# Fitting a nanobody to a DUF2599 protein

We began with a nanobody that had no reliably predicted way of sitting on its target, a DUF2599 domain-containing protein from Catenibacterium. The structures here were modelled, so every effect on binding is a prediction rather than a measurement.

The target: MDMLKASIKTYTYNEYFKSVKWITRKGVVSLSITPTSKLYGRTYNNANVLAVHAATAWSLLYKKHKSSSKWKNTASLEAQFNCHVIFAGPNKTPWNIEPHRTETNWAIVVKNFCNP

The starting nanobody: QVQLQESGGGLVQAGGSLRLSCAASGNISSIKLVGWYRQAPGKERELVASISITLYIYYADSVKGRFTISRDNAKNTVYLQMNSLKPEDTAVYYCAALVNPGFDMPGLGDKDMDYWGQGTQVTVSS

A model of the two together, with the target as the first chain:
Amino acid sequence: MDMLKASIKTYTYNEYFKSVKWITRKGVVSLSITPTSKLYGRTYNNANVLAVHAATAWSLLYKKHKSSSKWKNTASLEAQFNCHVIFAGPNKTPWNIEPHRTETNWAIVVKNFCNP
Amino acid sequence: QVQLQESGGGLVQAGGSLRLSCAASGNISSIKLVGWYRQAPGKERELVASISITLYIYYADSVKGRFTISRDNAKNTVYLQMNSLKPEDTAVYYCAALVNPGFDMPGLGDKDMDYWGQGTQVTVSS
């Protein structure tokens, strides 16, 4: 058992996400995510703690939104979400993840600014 | 400051296996991603595999299905399990750590990584 994971208090959906809404920009559907500081790397001195929160937040996001008719390509959406956690952080919000994208190759996702 | 030390390289016959280790020390809690890179003689250093703190994994097409990257947080070590080795896998293998990812020009290329190990030689004989 990973003792660090067992000791980390996680948060609720509303504690991780200030706003999550479906938007359309120039015909492209996105799930537009405004995180709270609970999902910023700088909030934690330990990147592994951030990883636990990112996984928890993703699970909550998935559970709440997976039934939407706009939700598709879950693996790509997860890659896009985690890319924003690591590379975007507070520097560019909202975090937009786009269901029409199918790419899950992490190097390509990162190179395309978390929206392959 | 992060220090990286590779180990586990060596000489192996084609079809064999090796496990490389990348042990991290120093400010290890700042590491957001570790990548394995390799450089064959006369070639540019290329990304082979990477693993993020959120456990997102990348493999180069040339190694997919044969190599496995993994992480042991208790030992602060990232592994590259290399199976079904081919002479084309002969190279110096480096681990590198990403600490301060940039958003303006994000990437997992050579110049994007913040810290590098010294390299370990892998030689696959025909």

Residues are numbered sequentially along each chain, not by an antibody scheme. All edits were to the nanobody, each made on the best design so far.

## Step 1: Ser50→Ile + Ile53→Asn + Gly107→Gln

Two edits fell in CDR2 and one in CDR3, at positions with no assignable contacts. The variant was less likely to bind, by the model. It too lacked a settled pose, leaving no structural explanation, and we kept the starting design.

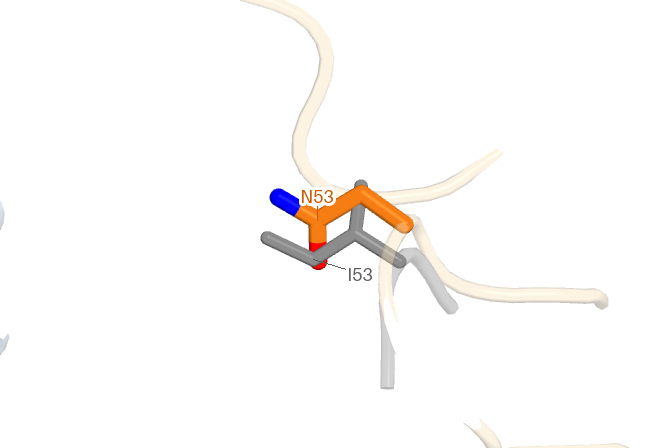
Ile53→Asn, with the old binder laid onto the new pose and no target residue near enough to draw; close-ups show old side chains gray, new ones orange and target residues blue. Throughout, dashed lines are the polar contacts of just the one model drawn; the text counts only contacts that most of the models share.

## Step 2: Ser29→Asp

In CDR1, a serine with no known partner became negatively charged. Predicted binding was essentially unchanged. A pose did emerge, with Asp29 touching and hydrogen-bonding to the target's Asn46 and pairing backbones with its Ala47. Those contacts brought no clear advantage, so the starting design stayed.

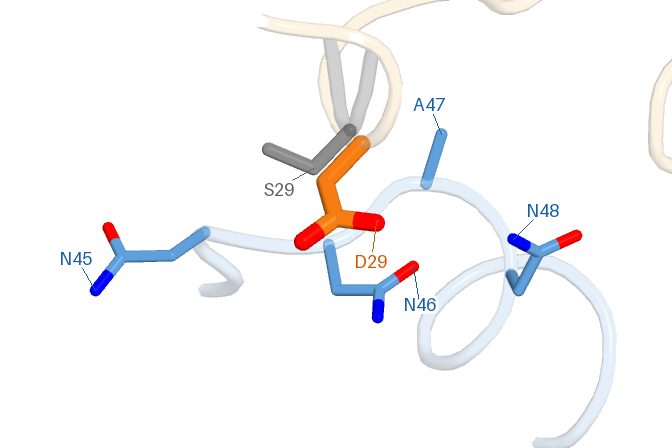
Ser29→Asp beside target residues Asn45, Asn46, Ala47 and Asn48.

## Step 3: Ser29→Asn + Tyr56→Arg

The same serine became an amide, while a CDR2 tyrosine, also without defined contacts, became arginine. This was expected to be a weaker binder and was dropped. With no dependable pose, we could not say why.

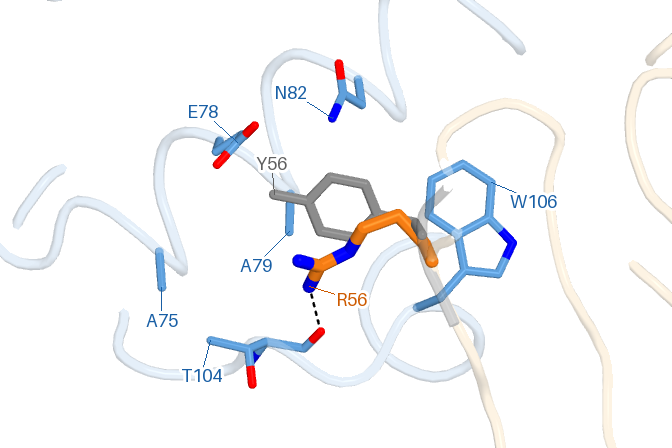
Tyr56→Arg with target residues including Glu78, Ala79, Asn82 and Trp106.

## Step 4: Phe103→Tyr + Leu108→Pro

Here CDR3 gained a hydroxyl and a proline, at two positions whose partners were unknown. The model made binding less likely, and both edits were discarded. The nanobody's placement remained too uncertain to interpret.

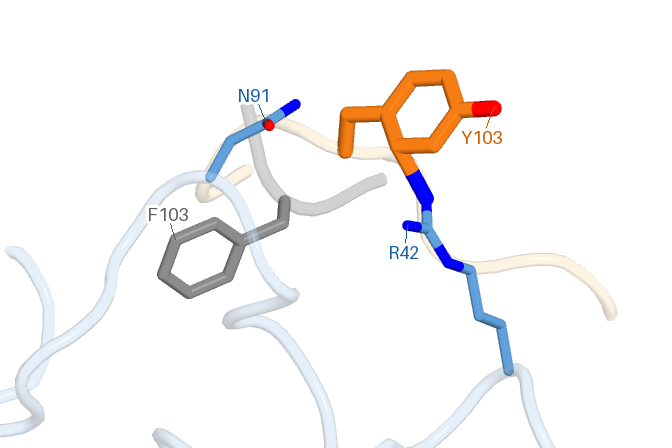
Phe103→Tyr near the target's Arg42 and Asn91, with the old binder laid onto the new pose.

## Step 5: Ser29→Asp + Gly102→Ser

The aspartate returned, now with a serine in CDR3; neither old residue had established contacts. The modelled interface improved, making this the best design so far.

Asp29 only grazed the target's Asn45, and Ser102 its Phe87. Since the aspartate alone had made little difference, the serine apparently mattered, by itself or in combination. Perhaps replacing a flexible glycine steadied CDR3.

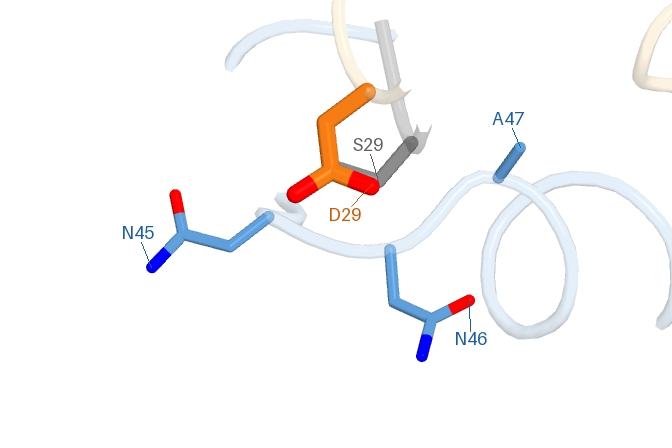
Ser29→Asp with target residues Asn45, Asn46 and Ala47.

## Step 6: Ser52→Thr + Ser102→Ile + Pro106→Leu

Ser52 in CDR2 lay against the target's Ile86 and Trp106. In CDR3, Ser102 brushed the target's Phe87, and Pro106 rested on its Val110 and Phe113. Enlarging all three gave what was expected to be a much weaker binder, which was set aside. The defined pose vanished, possibly through crowding or a reshaped loop, though no single edit could be blamed.

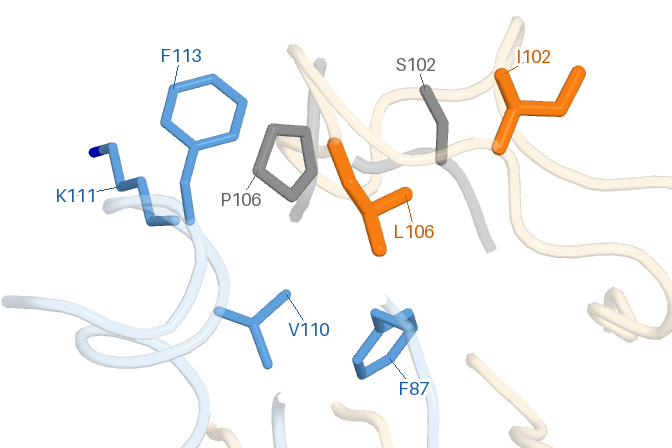
Pro106→Leu and Ser102→Ile with target residues Phe87, Val110, Lys111 and Phe113.

## Step 7: Lys32→Tyr + Phe103→Trp

Lys32 in CDR1 scarcely reached the target's Ile86, while Phe103 in CDR3 sat among its Phe87, Ala88, Lys92, Phe113 and Cys114. The modelled interface improved greatly, and both edits were carried forward.

Tyr32 covered the target's Ala47, Leu50 and Ile86. Trp103 kept the old contacts, added the target's His84 and made a backbone hydrogen bond with Phe87. Elsewhere, Asp29 paired backbones with the target's Ala47, and the binder's Ile53 and Thr54 exchanged some contacts for the target's Ala51. Broad aromatic rings plausibly suited this largely nonpolar surface, but the credit belonged to the pair.

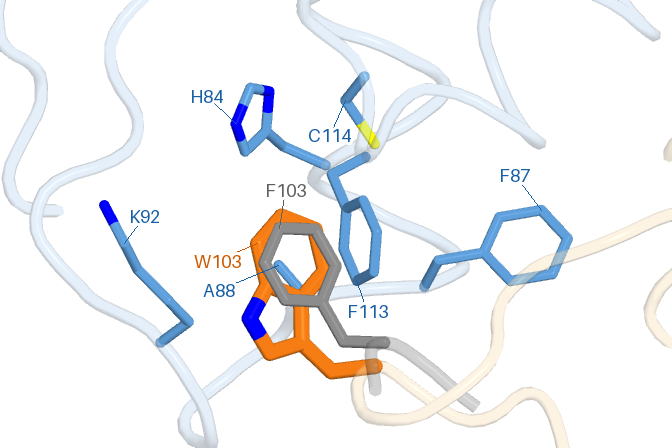
Phe103→Trp among target residues His84, Phe87, Ala88, Lys92, Phe113 and Cys114.

## Step 8: Tyr56→Trp + Pro106→Val

Tyr56 touched the target's Glu78, Ala79, Asn82 and Trp106, hydrogen-bonding to the Ala79 backbone. Pro106 lay on the target's Phe87, Val110 and Phe113. Binding became far less likely, by the model, and neither edit survived. No trustworthy pose remained; tryptophan may have been too bulky, or CDR3 may have needed proline's rigidity.

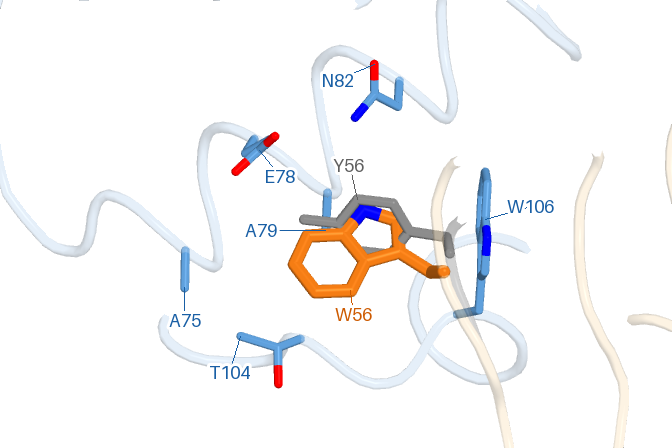
Tyr56→Trp with target residues including Glu78, Ala79, Asn82 and Trp106.

## Step 9: Leu55→Met

Leu55 in CDR2 contacted only the target's Met1. With this conservative swap, the modelled interface deteriorated sharply, so leucine stayed. Methionine found no lasting partner, and the binder's Trp103 lost its backbone bond to the target's Phe87. That suggested an edit in one loop could disturb how another sat.

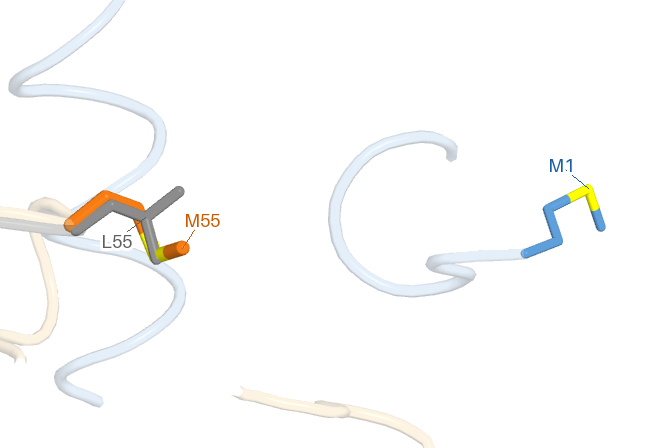
Leu55→Met and the target's Met1.

## Step 10: Ser102→Thr + Gly107→Val

Both CDR3 residues skimmed the target's Phe87, and Gly107 also its Val110. The variant was expected to be a far weaker binder and was rejected. It could no longer be placed reliably. Beta-branched side chains restrict the backbone, and these may not have fitted the loop's shape.

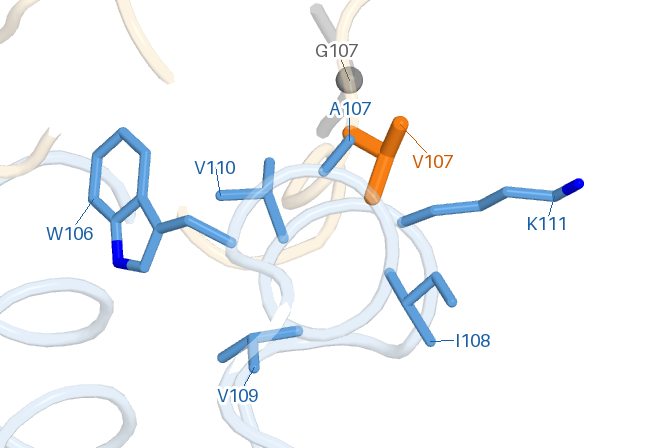
Gly107→Val, with the variant laid onto the earlier design's pose, beside target residues Trp106 through Lys111.

## Step 11: Pro101→Val

Pro101 in CDR3 leaned on the target's Ile86 and Phe87. The model judged the valine version much less likely to bind, and proline was retained. Valine touched the same two residues, although the binder's Thr54 lost the target's Ala51. The contacts explained little, so proline's likelier role was holding the loop in shape.

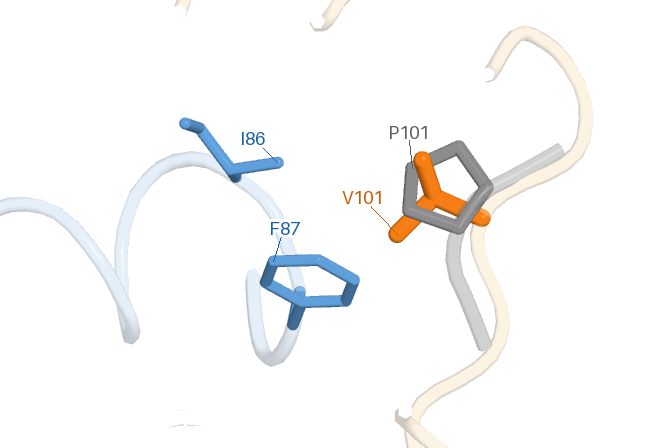
Pro101→Val with the target's Ile86 and Phe87.

## Step 12: Tyr56→Asn

We came back to the tyrosine spanning the target's Glu78, Ala79, Asn82 and Trp106. With asparagine there, the nanobody was expected to be a stronger binder, and it became the best design so far.

Asn56 hydrogen-bonded to the target's Asn82 and still touched its Trp106, while the binder's Thr54 lost the target's Ala51. A compact polar partner apparently suited this spot better than a ring with more contacts.

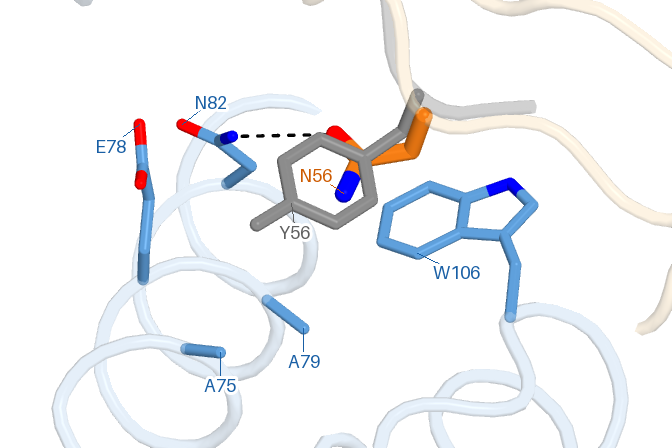
Tyr56→Asn with target residues Ala75, Glu78, Ala79, Asn82 and Trp106.

## Step 13: Ile53→Phe + Tyr58→Leu + Ser102→Ala

In CDR2, Ile53 met the target's Ala47, Ala51 and Ile86, and Tyr58 its Asn105 and Ala107. Ser102 lightly touched the target's Phe87. The modelled interface deteriorated badly, and all three edits were dropped.

Phe53 no longer reached Ile86, Leu58 gave up Asn105, and Ala102 still brushed Phe87. Poorer packing or the missing serine hydroxyl could have contributed.

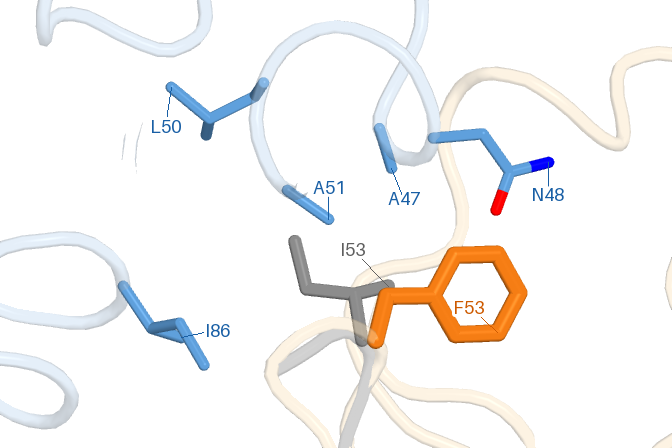
Ile53→Phe with target residues Ala47, Asn48, Leu50, Ala51 and Ile86.

## Step 14: Ile31→Tyr + Pro101→Arg

Ile31 in CDR1 just reached the target's Ala47, and Pro101 sat on its Ile86 and Phe87. The model predicted a weaker binder, so neither edit was kept.

Tyr31 remained peripheral. Arg101 touched Ile86 and hydrogen-bonded to its backbone but left Phe87, while Asp29 lost a hydrogen bond to the target's Asn46. The new bond seemingly did not repay those losses.

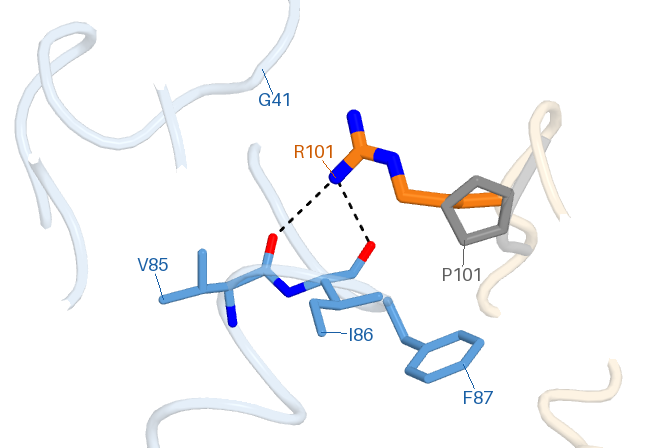
Pro101→Arg with target residues Gly41, Val85, Ile86 and Phe87.

## Step 15: Thr54→Leu + Ile57→Thr + Tyr58→Gly

Within CDR2, Thr54 touched the target's Asn82, Ile57 grazed its Trp106, and Tyr58 lay on its Asn105 and Ala107. This variant was more likely to bind, by the model, and all three edits were kept.

Leu54 spread across the target's Ala51, Ala54, Asn82 and Ile86. Thr57 paired backbones with Trp106, while Gly58 made only faint contact. The binder's Asp29 and Ile53 reached the target's Asn48, Ile53 leaving Ile86, and the binder's Leu33 met Phe87. Leucine may have filled a nonpolar patch while glycine let the backbone approach, but no edit was tested alone.

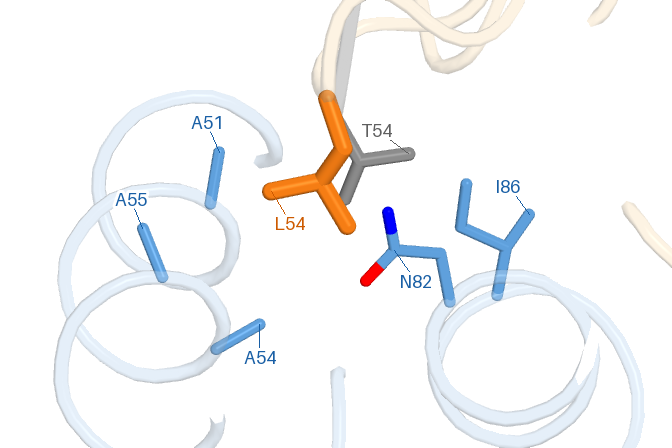
Thr54→Leu with target residues Ala51, Ala54, Ala55, Asn82 and Ile86.

## What this target wants from a binder

The best design overall carried Ser29→Asp + Lys32→Tyr + Thr54→Leu + Tyr56→Asn + Ile57→Thr + Tyr58→Gly + Gly102→Ser + Phe103→Trp. It had a confidently modelled interface and was expected to be a far stronger binder than the start.

Its sequence: QVQLQESGGGLVQAGGSLRLSCAASGNIDSIYLVGWYRQAPGKERELVASISILLNTGYADSVKGRFTISRDNAKNTVYLQMNSLKPEDTAVYYCAALVNPSWDMPGLGDKDMDYWGQGTQVTVSS

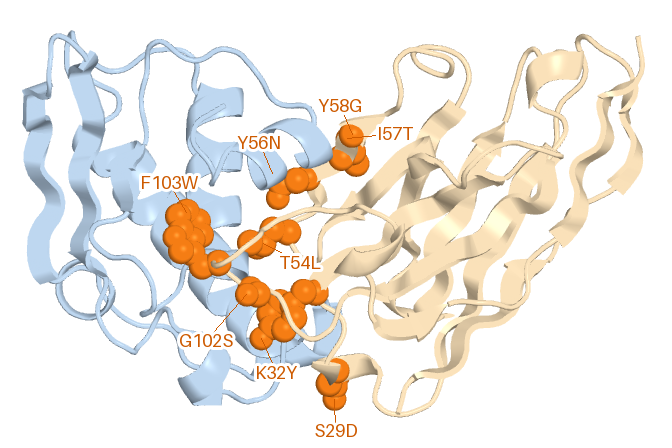
The final complex, with the target pale blue, the binder pale orange and side chains that differ from the start as orange spheres.

The predictions favored nonpolar cover around the target's Ile86 and Phe87: aromatic rings at binder positions 32 and 103, aliphatic side chains at 53 and 54, and prolines at 101 and 106. Around that core they favored short polar residues, with Asp29 bonding to the target's Asn46 and Asn48, and Asn56 to its Asn82. Backbone bonds tied binder positions 29, 57 and 103 to the target's Ala47, Trp106 and Phe87, respectively.

They argued against methionine at binder position 55 and valine at 101, each tested alone. Less certainly, because those edits came in groups, they disfavored replacing Pro106 or putting branched side chains at 102 and 107, where the preferred design had a small serine and a glycine.